# Fitting a minibinder to a FeoA-like domain

An exposed strand edge poses a double chemical problem: its backbone needs hydrogen-bond partners in the right register, while the side chains around it mix greasy and polar surfaces. Here that edge belongs to a ferrous iron transporter FeoA-like domain-containing protein from Chloroflexota.

Target sequence: MPSLSGLPTGGQGFVHTLRGGHGFCSRMANLGFTTGAAVTVVQNIGRGPMLVSVRGTLVALGRAEAAKVVVKTILDKVKG

Starting 74-residue minibinder: QFIVKFEPEDAKVIRAILNAPKKSEKEREELKKRAERLVERNAKEGNDYVVDTYTFYGEPNGFGLSETVKKALQ

Predicted structure:
């Protein structure tokens, strides 16, 4: 399963696991990044902060933070 | 720790900016002014990391990341 930072613009998935210390995980959960939450990458240009949508809320994440969000992707192609 | 939650009003501005290639030059300039006000408001509230986030490196709007954010992420 990829991290959120690896999803392209328009990529979709569900939060699987948060990697990091308790402070990071609590903060992310409060923003809506809880197991099973649907996430959409609004913008990822490959560098700098990326924009994601979770539970209708727009959130900007640095690449290090996005790399700590493990997602189960919604494949946007048939069987693969 | 680069984590910013956008208020719904601000999120609408940001999404509009990301769609700017489909808008006229007048519309893009209007959106730029709204984005600048958004950045300015957050700076007055002491949300420095939010200010840096609003100046993100986005195409084709021409918005860039602040020097501080670029340095921290490179």
């Amino acid at each position: 399963m990829p991290s959120l930072s690896g999803l392209p613009t328009g990529g979709q998935g569900f939060v699987h696991t948060l990697r990091g210390g308790h402070g990071f995980c609590s903060r992310m959960a409060n923003l809506g990044f809880t197991t099973g939450a649907a996430v959409t990458v609004v913008q990822n240009i490959g560098r700098g902060p990326m924009l994601v949508s979770v539970r209708g809320t727009l959130v900007a994440l640095g690449r290090a933070e996005a790399a700590k969000v493990v997602v189960k992707t919604i494949l946007d192609k048939v069987k693969g | 720790q680069f984590i910013v939650k956008f208020e719904p009003e601000d999120a609408k501005v940001i999404r509009a900016i990301l769609n700017a290639p489909k808008k006229s030059e007048k519309e893009r300039e209007e959106l730029k002014k709204r984005a600048e006000r958004l950045v300015e408001r957050n700076a007055k509230e002491g949300n420095d990391y939010v200010v840096d986030t609003y100046t993100f490196y986005g195409e084709p709007n021409g918005f860039g990341l602040s020097e501080t954010v670029k340095k921290a992420l490179q």

All structures and binding changes described here come from a computational model, not from observation. At the start, the binder's first strand pairs with the backbone of target Leu58, Ala60 and Gly62, and binder Ile3 lies against target Phe24, Arg27, Met28, Leu61 and Glu65. Every edit is to the binder, and each mutant is built on and compared with the running best.

## The paired strand and its flanking helices

Does p.Phe2Thr/p.Ala11Arg/p.Leu18Phe compromise predicted binding relative to the starting design? Loop residue Phe2 touches target Pro49 and Gly62; in the first helix, Ala11 meets target Leu58 and Leu18 meets target Gln43.

Yes, severely. The model cannot place this mutant reliably. The larger side chains at 11 and 18 may crowd the interface, but no edit can be blamed individually.

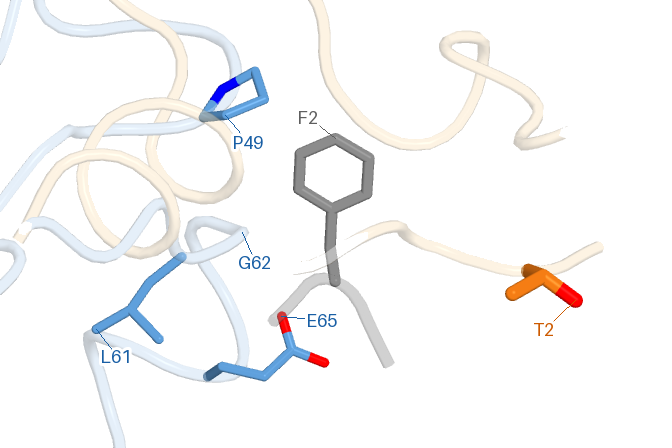
p.Phe2Thr overlaid on the earlier pose near target Pro49, Gly62 and Glu65, with the old side chain gray, the new one orange and target residues blue. Dashes in these pictures mark polar contacts in a single prediction; a bond that most other predictions lack is treated as absent in the text.

Would p.Phe2Asn/p.Ile14Leu/p.Asn61Phe be expected to raise or lower binding? Besides its side-chain contacts, Phe2 bonds through its backbone to target Gly62 and Glu65. Ile14, in the first helix, touches target Leu58, while loop residue Asn61 has no lasting partner on the target.

Raise it greatly, most likely, so this becomes the running best. Asn2 keeps the Gly62 bond, Leu14 reaches target Leu51 as well as Leu58, and Phe61 stays off the target. Binder Leu18 also gains Leu51, and binder Tyr49 gains target Pro49 and Ala60, although binder Arg15 loses its bond to target Ser53. Better nonpolar coverage may outweigh that loss, but the edits share the credit.

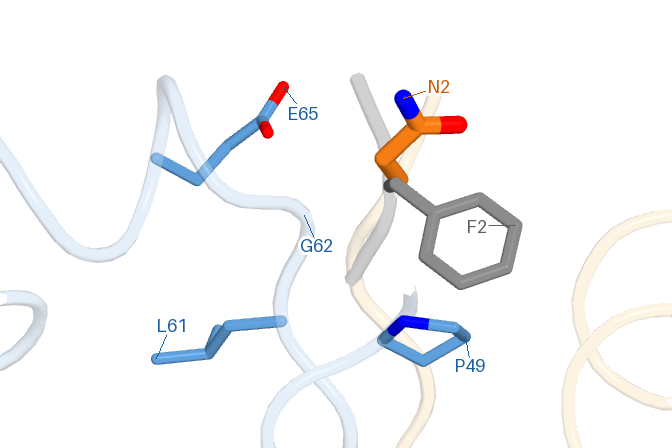
p.Phe2Asn beside target Pro49, Gly62 and Glu65.

Is predicted binding preserved in p.Lys5Ala/p.Leu14Ile/p.Phe56Leu? Strand residue Lys5 lies along target Leu31 and Thr57, Leu14 spans target Leu51 and Leu58, and Phe56, in the third helix, covers the target's Ile45, Arg47, Gly48 and Pro49 loop.

No, it is greatly reduced. Ala5 only grazes the target, Ile14 misses Leu51, and Leu56 retains just Gly48 and Pro49. Each edit gives up contact, so the losses plausibly add together.

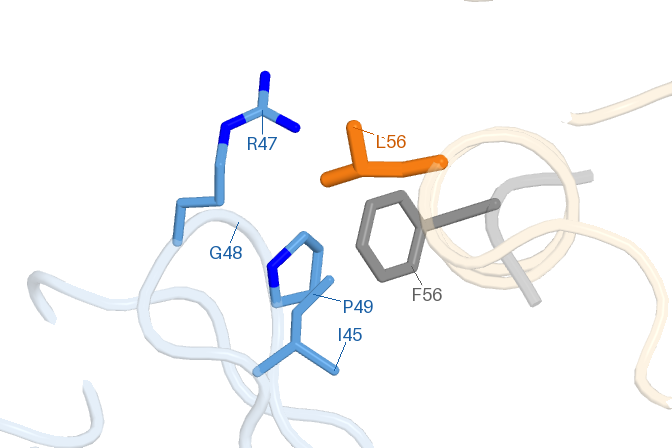
p.Phe56Leu beside target Ile45, Arg47, Gly48 and Pro49.

Is p.Asn2Phe/p.Thr53Val/p.Tyr57Met predicted to strengthen or weaken binding? Asn2 pairs with target Gly62. In the third helix, Thr53 touches target Pro49, while Tyr57 rests against target Gln43 and Leu51 and hydrogen-bonds to the Pro49 backbone.

It is predicted to weaken it sharply. Phe2 keeps the pairing, but Val53 trades Pro49 for target Ala60, and Met57 loses the hydrogen bond. Binder Tyr49 also sheds side-chain contacts, suggesting that the third helix sits differently.

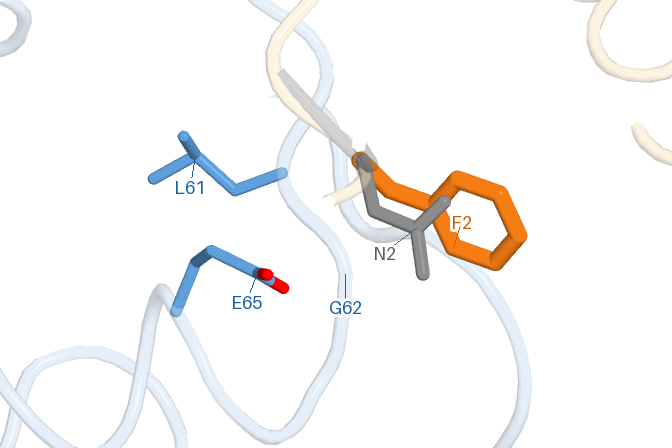
p.Asn2Phe beside target Leu61, Gly62 and Glu65.

Does p.Lys5Arg/p.Leu14Glu/p.Tyr57Ala compromise predicted binding? Lys5 touches target Leu31 and Thr57, while Leu14 and Tyr57 approach target Leu51 from separate helices.

Yes, heavily, and no dependable bound arrangement emerges. Putting a carboxylate against leucines and removing a large ring could both be costly, though neither effect is isolated.

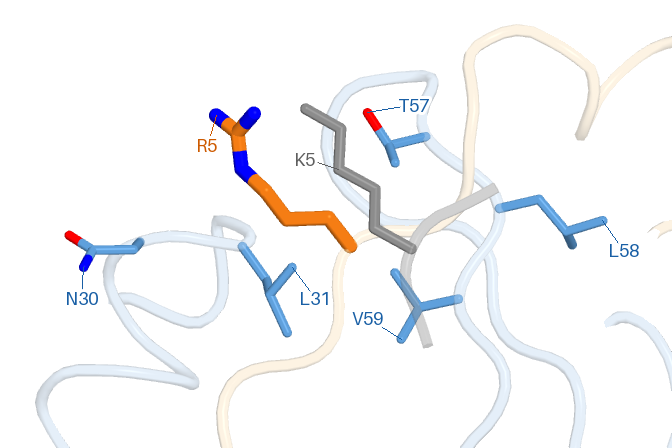
p.Lys5Arg overlaid on the earlier pose near target Leu31, Thr57 and Val59.

## The surface between target Pro49 and Leu58

Would p.Phe56Asp be expected to raise or lower binding? The Phe56 ring lies across the target loop from Ile45 to Pro49.

Lower it substantially, most likely; the model finds no convincing placement. Target Arg47 might seem to invite an acid, but this position apparently needs a broad nonpolar face, which a short, charged side chain cannot supply.

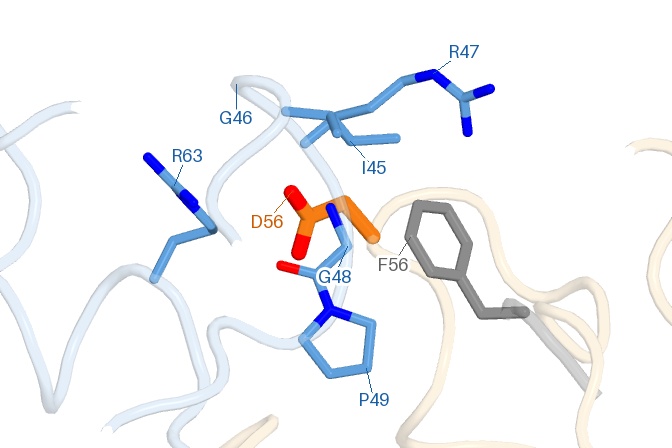
p.Phe56Asp overlaid on the earlier pose near target Ile45, Arg47 and Pro49.

Is predicted binding preserved in p.Asn2Leu/p.Phe6Leu/p.Tyr49Phe? Asn2 pairs with target Gly62, and strand residue Phe6 covers target Leu58, Val59 and Ala60. Tyr49, in the third helix, touches target Pro49, Ala60 and Leu61 and hydrogen-bonds to the backbone of Leu61 and Gly62.

No, it falls steeply, leaving the binder's position uncertain. Shrinking Phe6 could leave a gap over the target strand, but this mutant cannot separate that from the other edits.

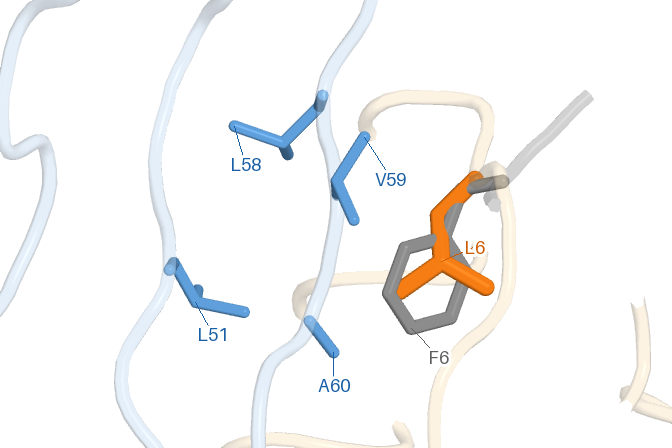
p.Phe6Leu beside target Leu51, Leu58, Val59 and Ala60.

Is p.Thr53Leu predicted to strengthen or weaken binding? Thr53 is a compact neighbour of target Pro49.

The prediction is much weaker binding. Leu53 adds target Ala60, yet binder Tyr49 loses side-chain contact with Ala60 and Leu61, and binder Leu18 loses target Leu51. Leucine seems to gain its contact by displacing its neighbours, as valine may have done earlier.

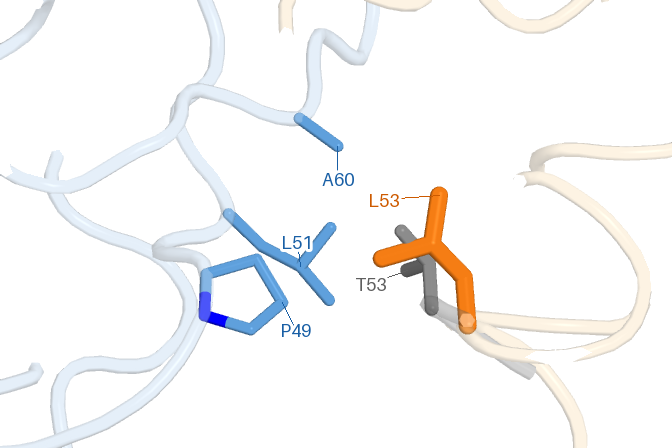
p.Thr53Leu beside target Pro49, Leu51 and Ala60.

Does p.Leu14Thr compromise predicted binding? Leu14 bridges target Leu51 and Leu58.

Yes, badly, with no trustworthy complex to inspect. Threonine is probably too short and polar to span these leucines, and it also favors helices less.

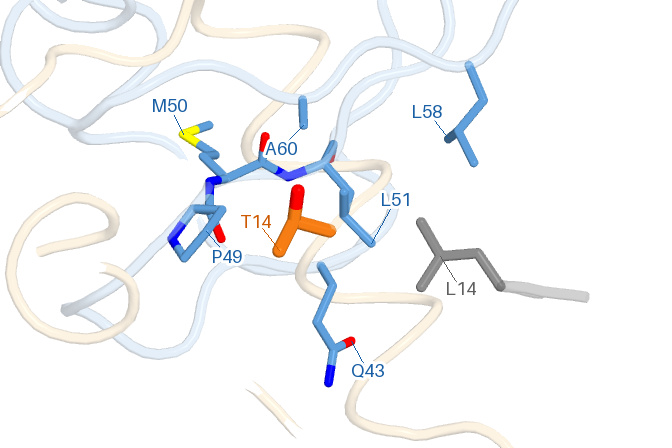
p.Leu14Thr overlaid on the earlier pose near target Leu51, Leu58 and Ala60.

Would p.Leu14Phe be expected to raise or lower binding? It replaces the same bridge between target Leu51 and Leu58.

Lower it by a wide margin, most likely, and the docking is again unresolved. Nonpolar character alone is evidently insufficient: a rigid ring may not fit where leucine does.

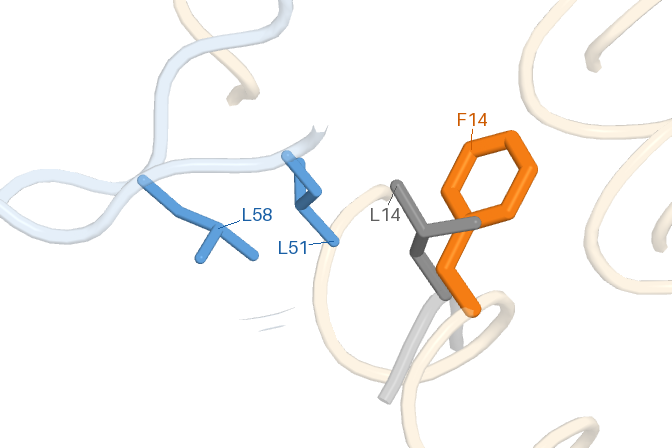
p.Leu14Phe beside target Leu51 and Leu58.

## The Gly62 end and the interface rim

Is predicted binding preserved with p.Tyr49Phe alone? Tyr49 lays its ring against target Pro49, Ala60 and Leu61, with its hydroxyl bonded to the backbone of Leu61 and Gly62.

It is preserved and improved, and the edit is carried forward. Phe49 gives up the hydrogen bonds but touches all those residues, while binder Tyr57 gains ring contact with Pro49. The hydroxyl may not have repaid the cost of shedding its water. The earlier loss in the mutant containing this edit therefore probably involved Leu2 or Leu6.

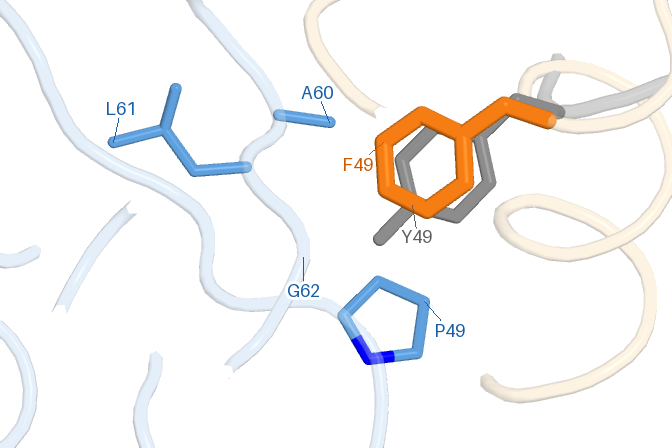
p.Tyr49Phe beside target Pro49, Ala60, Leu61 and Gly62.

Is p.Asn2Gln/p.Ile3Thr/p.Tyr57Met predicted to strengthen or weaken binding? The Asn2 backbone now bonds to target Gly62 and Glu65, Ile3 sits among target Phe24, Arg27, Met28, Leu61 and Glu65, and Tyr57 meets target Gln43, Pro49 and Leu51.

It is predicted to weaken it drastically, and the binding geometry becomes unreliable. Threonine may poorly fill the largely greasy site of Ile3, although either accompanying edit could contribute.

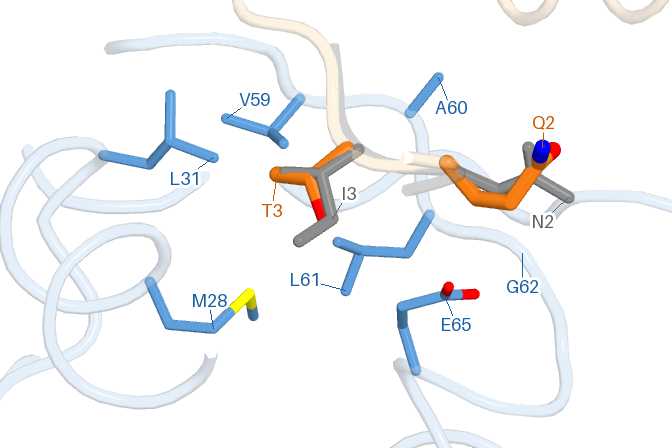
p.Ile3Thr/p.Asn2Gln beside target Met28, Leu61, Gly62 and Glu65.

Does p.Leu18His compromise predicted binding? Leu18 rests against target Gln43 and Leu51.

Yes, markedly. His18 forms a hydrogen bond to Gln43, but both it and binder Leu14 lose touch with Leu51. The new bond apparently cannot compensate for uncovering that leucine.

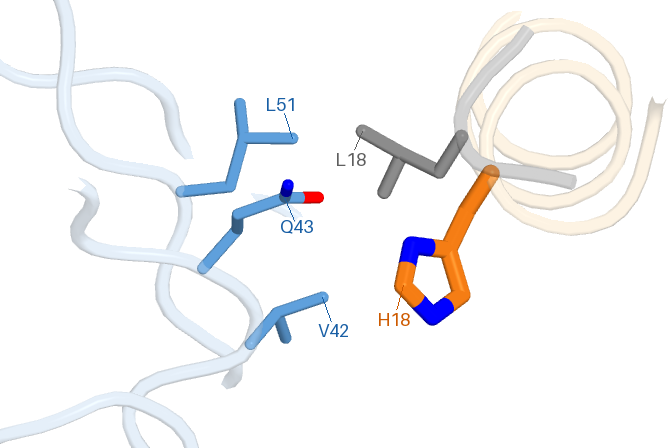
p.Leu18His beside target Val42, Gln43 and Leu51.

Would p.Phe56Trp be expected to raise or lower binding? Phe56 covers target Ile45, Arg47, Gly48 and Pro49.

Lower it a great deal, most likely. Trp56 touches the same residues, and binder Phe6 even regains contact with target Val59, so the contacts do not explain the drop. The larger ring may introduce strain.

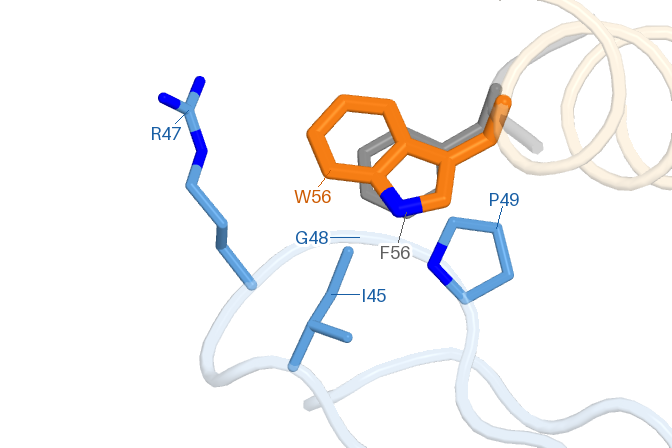
p.Phe56Trp beside target Ile45, Arg47, Gly48 and Pro49.

Is predicted binding preserved in p.Asn2Lys? Asn2 engages target Gly62 and Glu65 through its backbone.

No, it is far lower, and the model cannot settle the binder in place. Lysine could in principle make the same backbone bonds, so the cause is unclear. The nearby negative charge of Glu65 does not make a cation a safe choice.

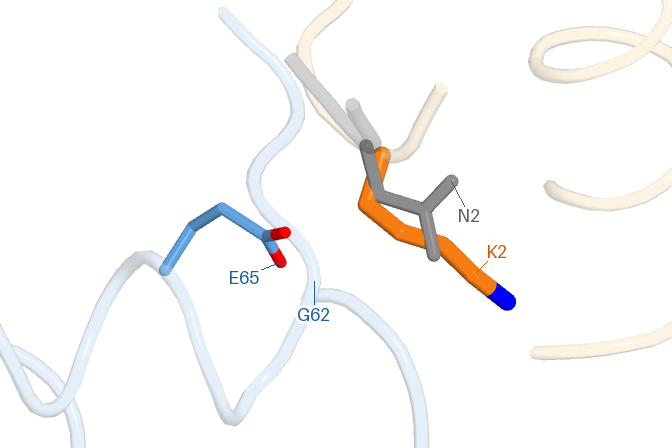
p.Asn2Lys beside target Gly62 and Glu65.

## The helices facing target Leu51 and Leu58

Is p.Tyr57Phe predicted to strengthen or weaken binding? Tyr57 touches target Gln43, Pro49 and Leu51, and its hydroxyl bonds to the Pro49 backbone.

It is predicted to strengthen it, making this the running best. Phe57 keeps the ring contacts without the hydrogen bond. As at binder position 49, burying a plain ring may be cheaper than burying a hydroxyl.

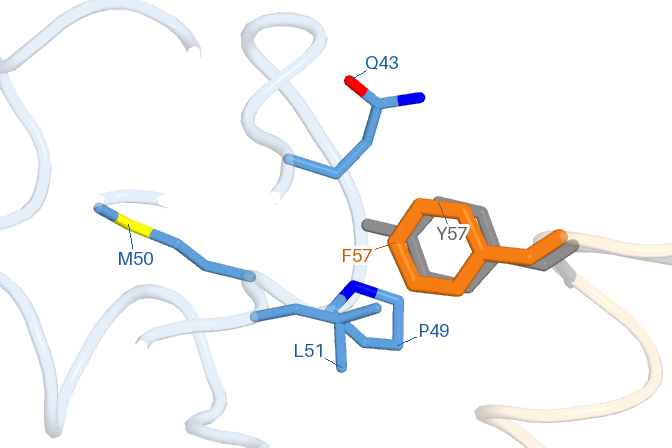
p.Tyr57Phe beside target Gln43, Pro49 and Leu51.

Does p.Phe57Ile compromise predicted binding? Phe57 spans target Gln43, Pro49 and Leu51.

Yes, strongly. Ile57 keeps Gln43 and Leu51 and adds a backbone hydrogen bond to Gln43, but it misses Pro49, and binder Leu14 loses Leu51. The ring's reach and flat shape appear to matter.

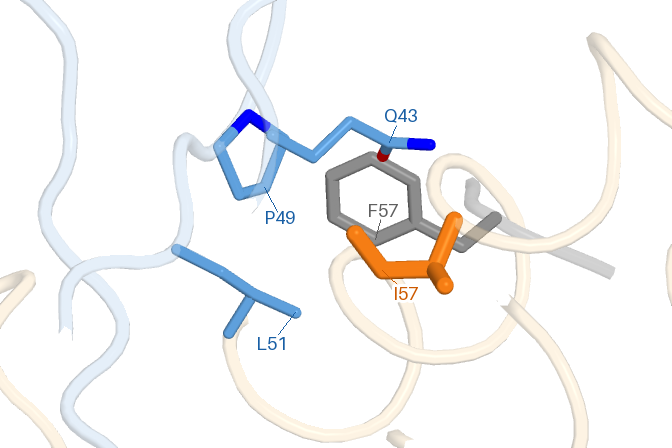
p.Phe57Ile beside target Gln43, Pro49 and Leu51.

Would p.Arg15Lys be expected to raise or lower binding? Arg15, in the first helix, lies against target Leu58.

Neither; binding would likely stay about the same, and the running best keeps Arg15. Lys15 also touches Leu58, presumably through a similar hydrocarbon stem, and binder Thr53 loses target Pro49 at little apparent cost.

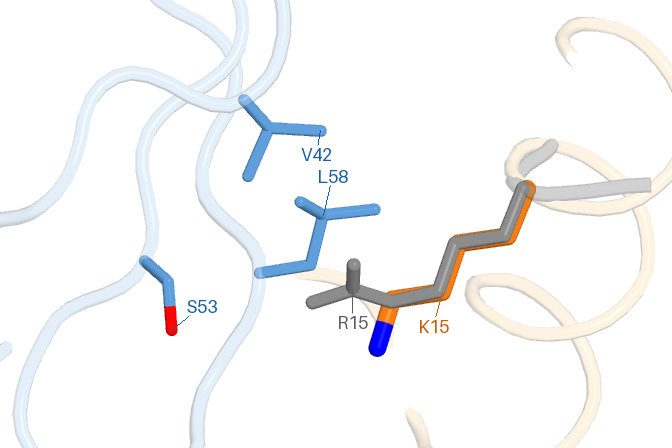
p.Arg15Lys beside target Val42, Ser53 and Leu58.

## The whole interface

The best design overall carries p.Phe2Asn/p.Ile14Leu/p.Tyr49Phe/p.Tyr57Phe/p.Asn61Phe. It is predicted to bind far better than the starting design, with a confidently modelled interface.

Final sequence: QNIVKFEPEDAKVLRAILNAPKKSEKEREELKKRAERLVERNAKEGNDFVVDTYTFFGEPFGFGLSETVKKALQ

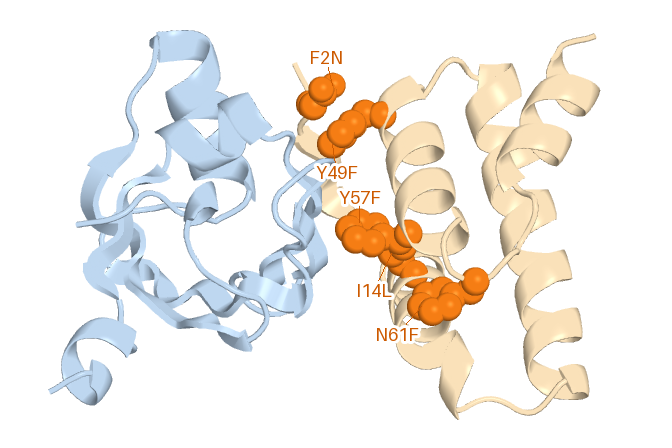
The final complex, with the target pale blue, the binder pale orange and side chains that differ from the start as orange spheres.

The predictions favor a binder whose positions 2, 4 and 6 pair with the backbone of target Gly62, Ala60 and Leu58. Ile3 sits by target Phe24 and Met28, and Phe6 covers target Leu58 and Ala60, though neither is tested alone. Asparagine is preferred to lysine at binder position 2.

Around that strand, they favor closely fitted nonpolar side chains: leucines at binder positions 14 and 18 over target Leu51, and phenylalanines at 49, 56 and 57 around target Pro49, with compact Thr53 among them. Binder position 15 accepts arginine or lysine.

The changes to avoid, by these predictions, are extra bulk at 14, 53 or 56, polar replacements at 14, 18 or 56, and loss of the ring at 57. Even tyrosines that hydrogen-bond to the target at 49 and 57 fare less well than plain phenylalanines.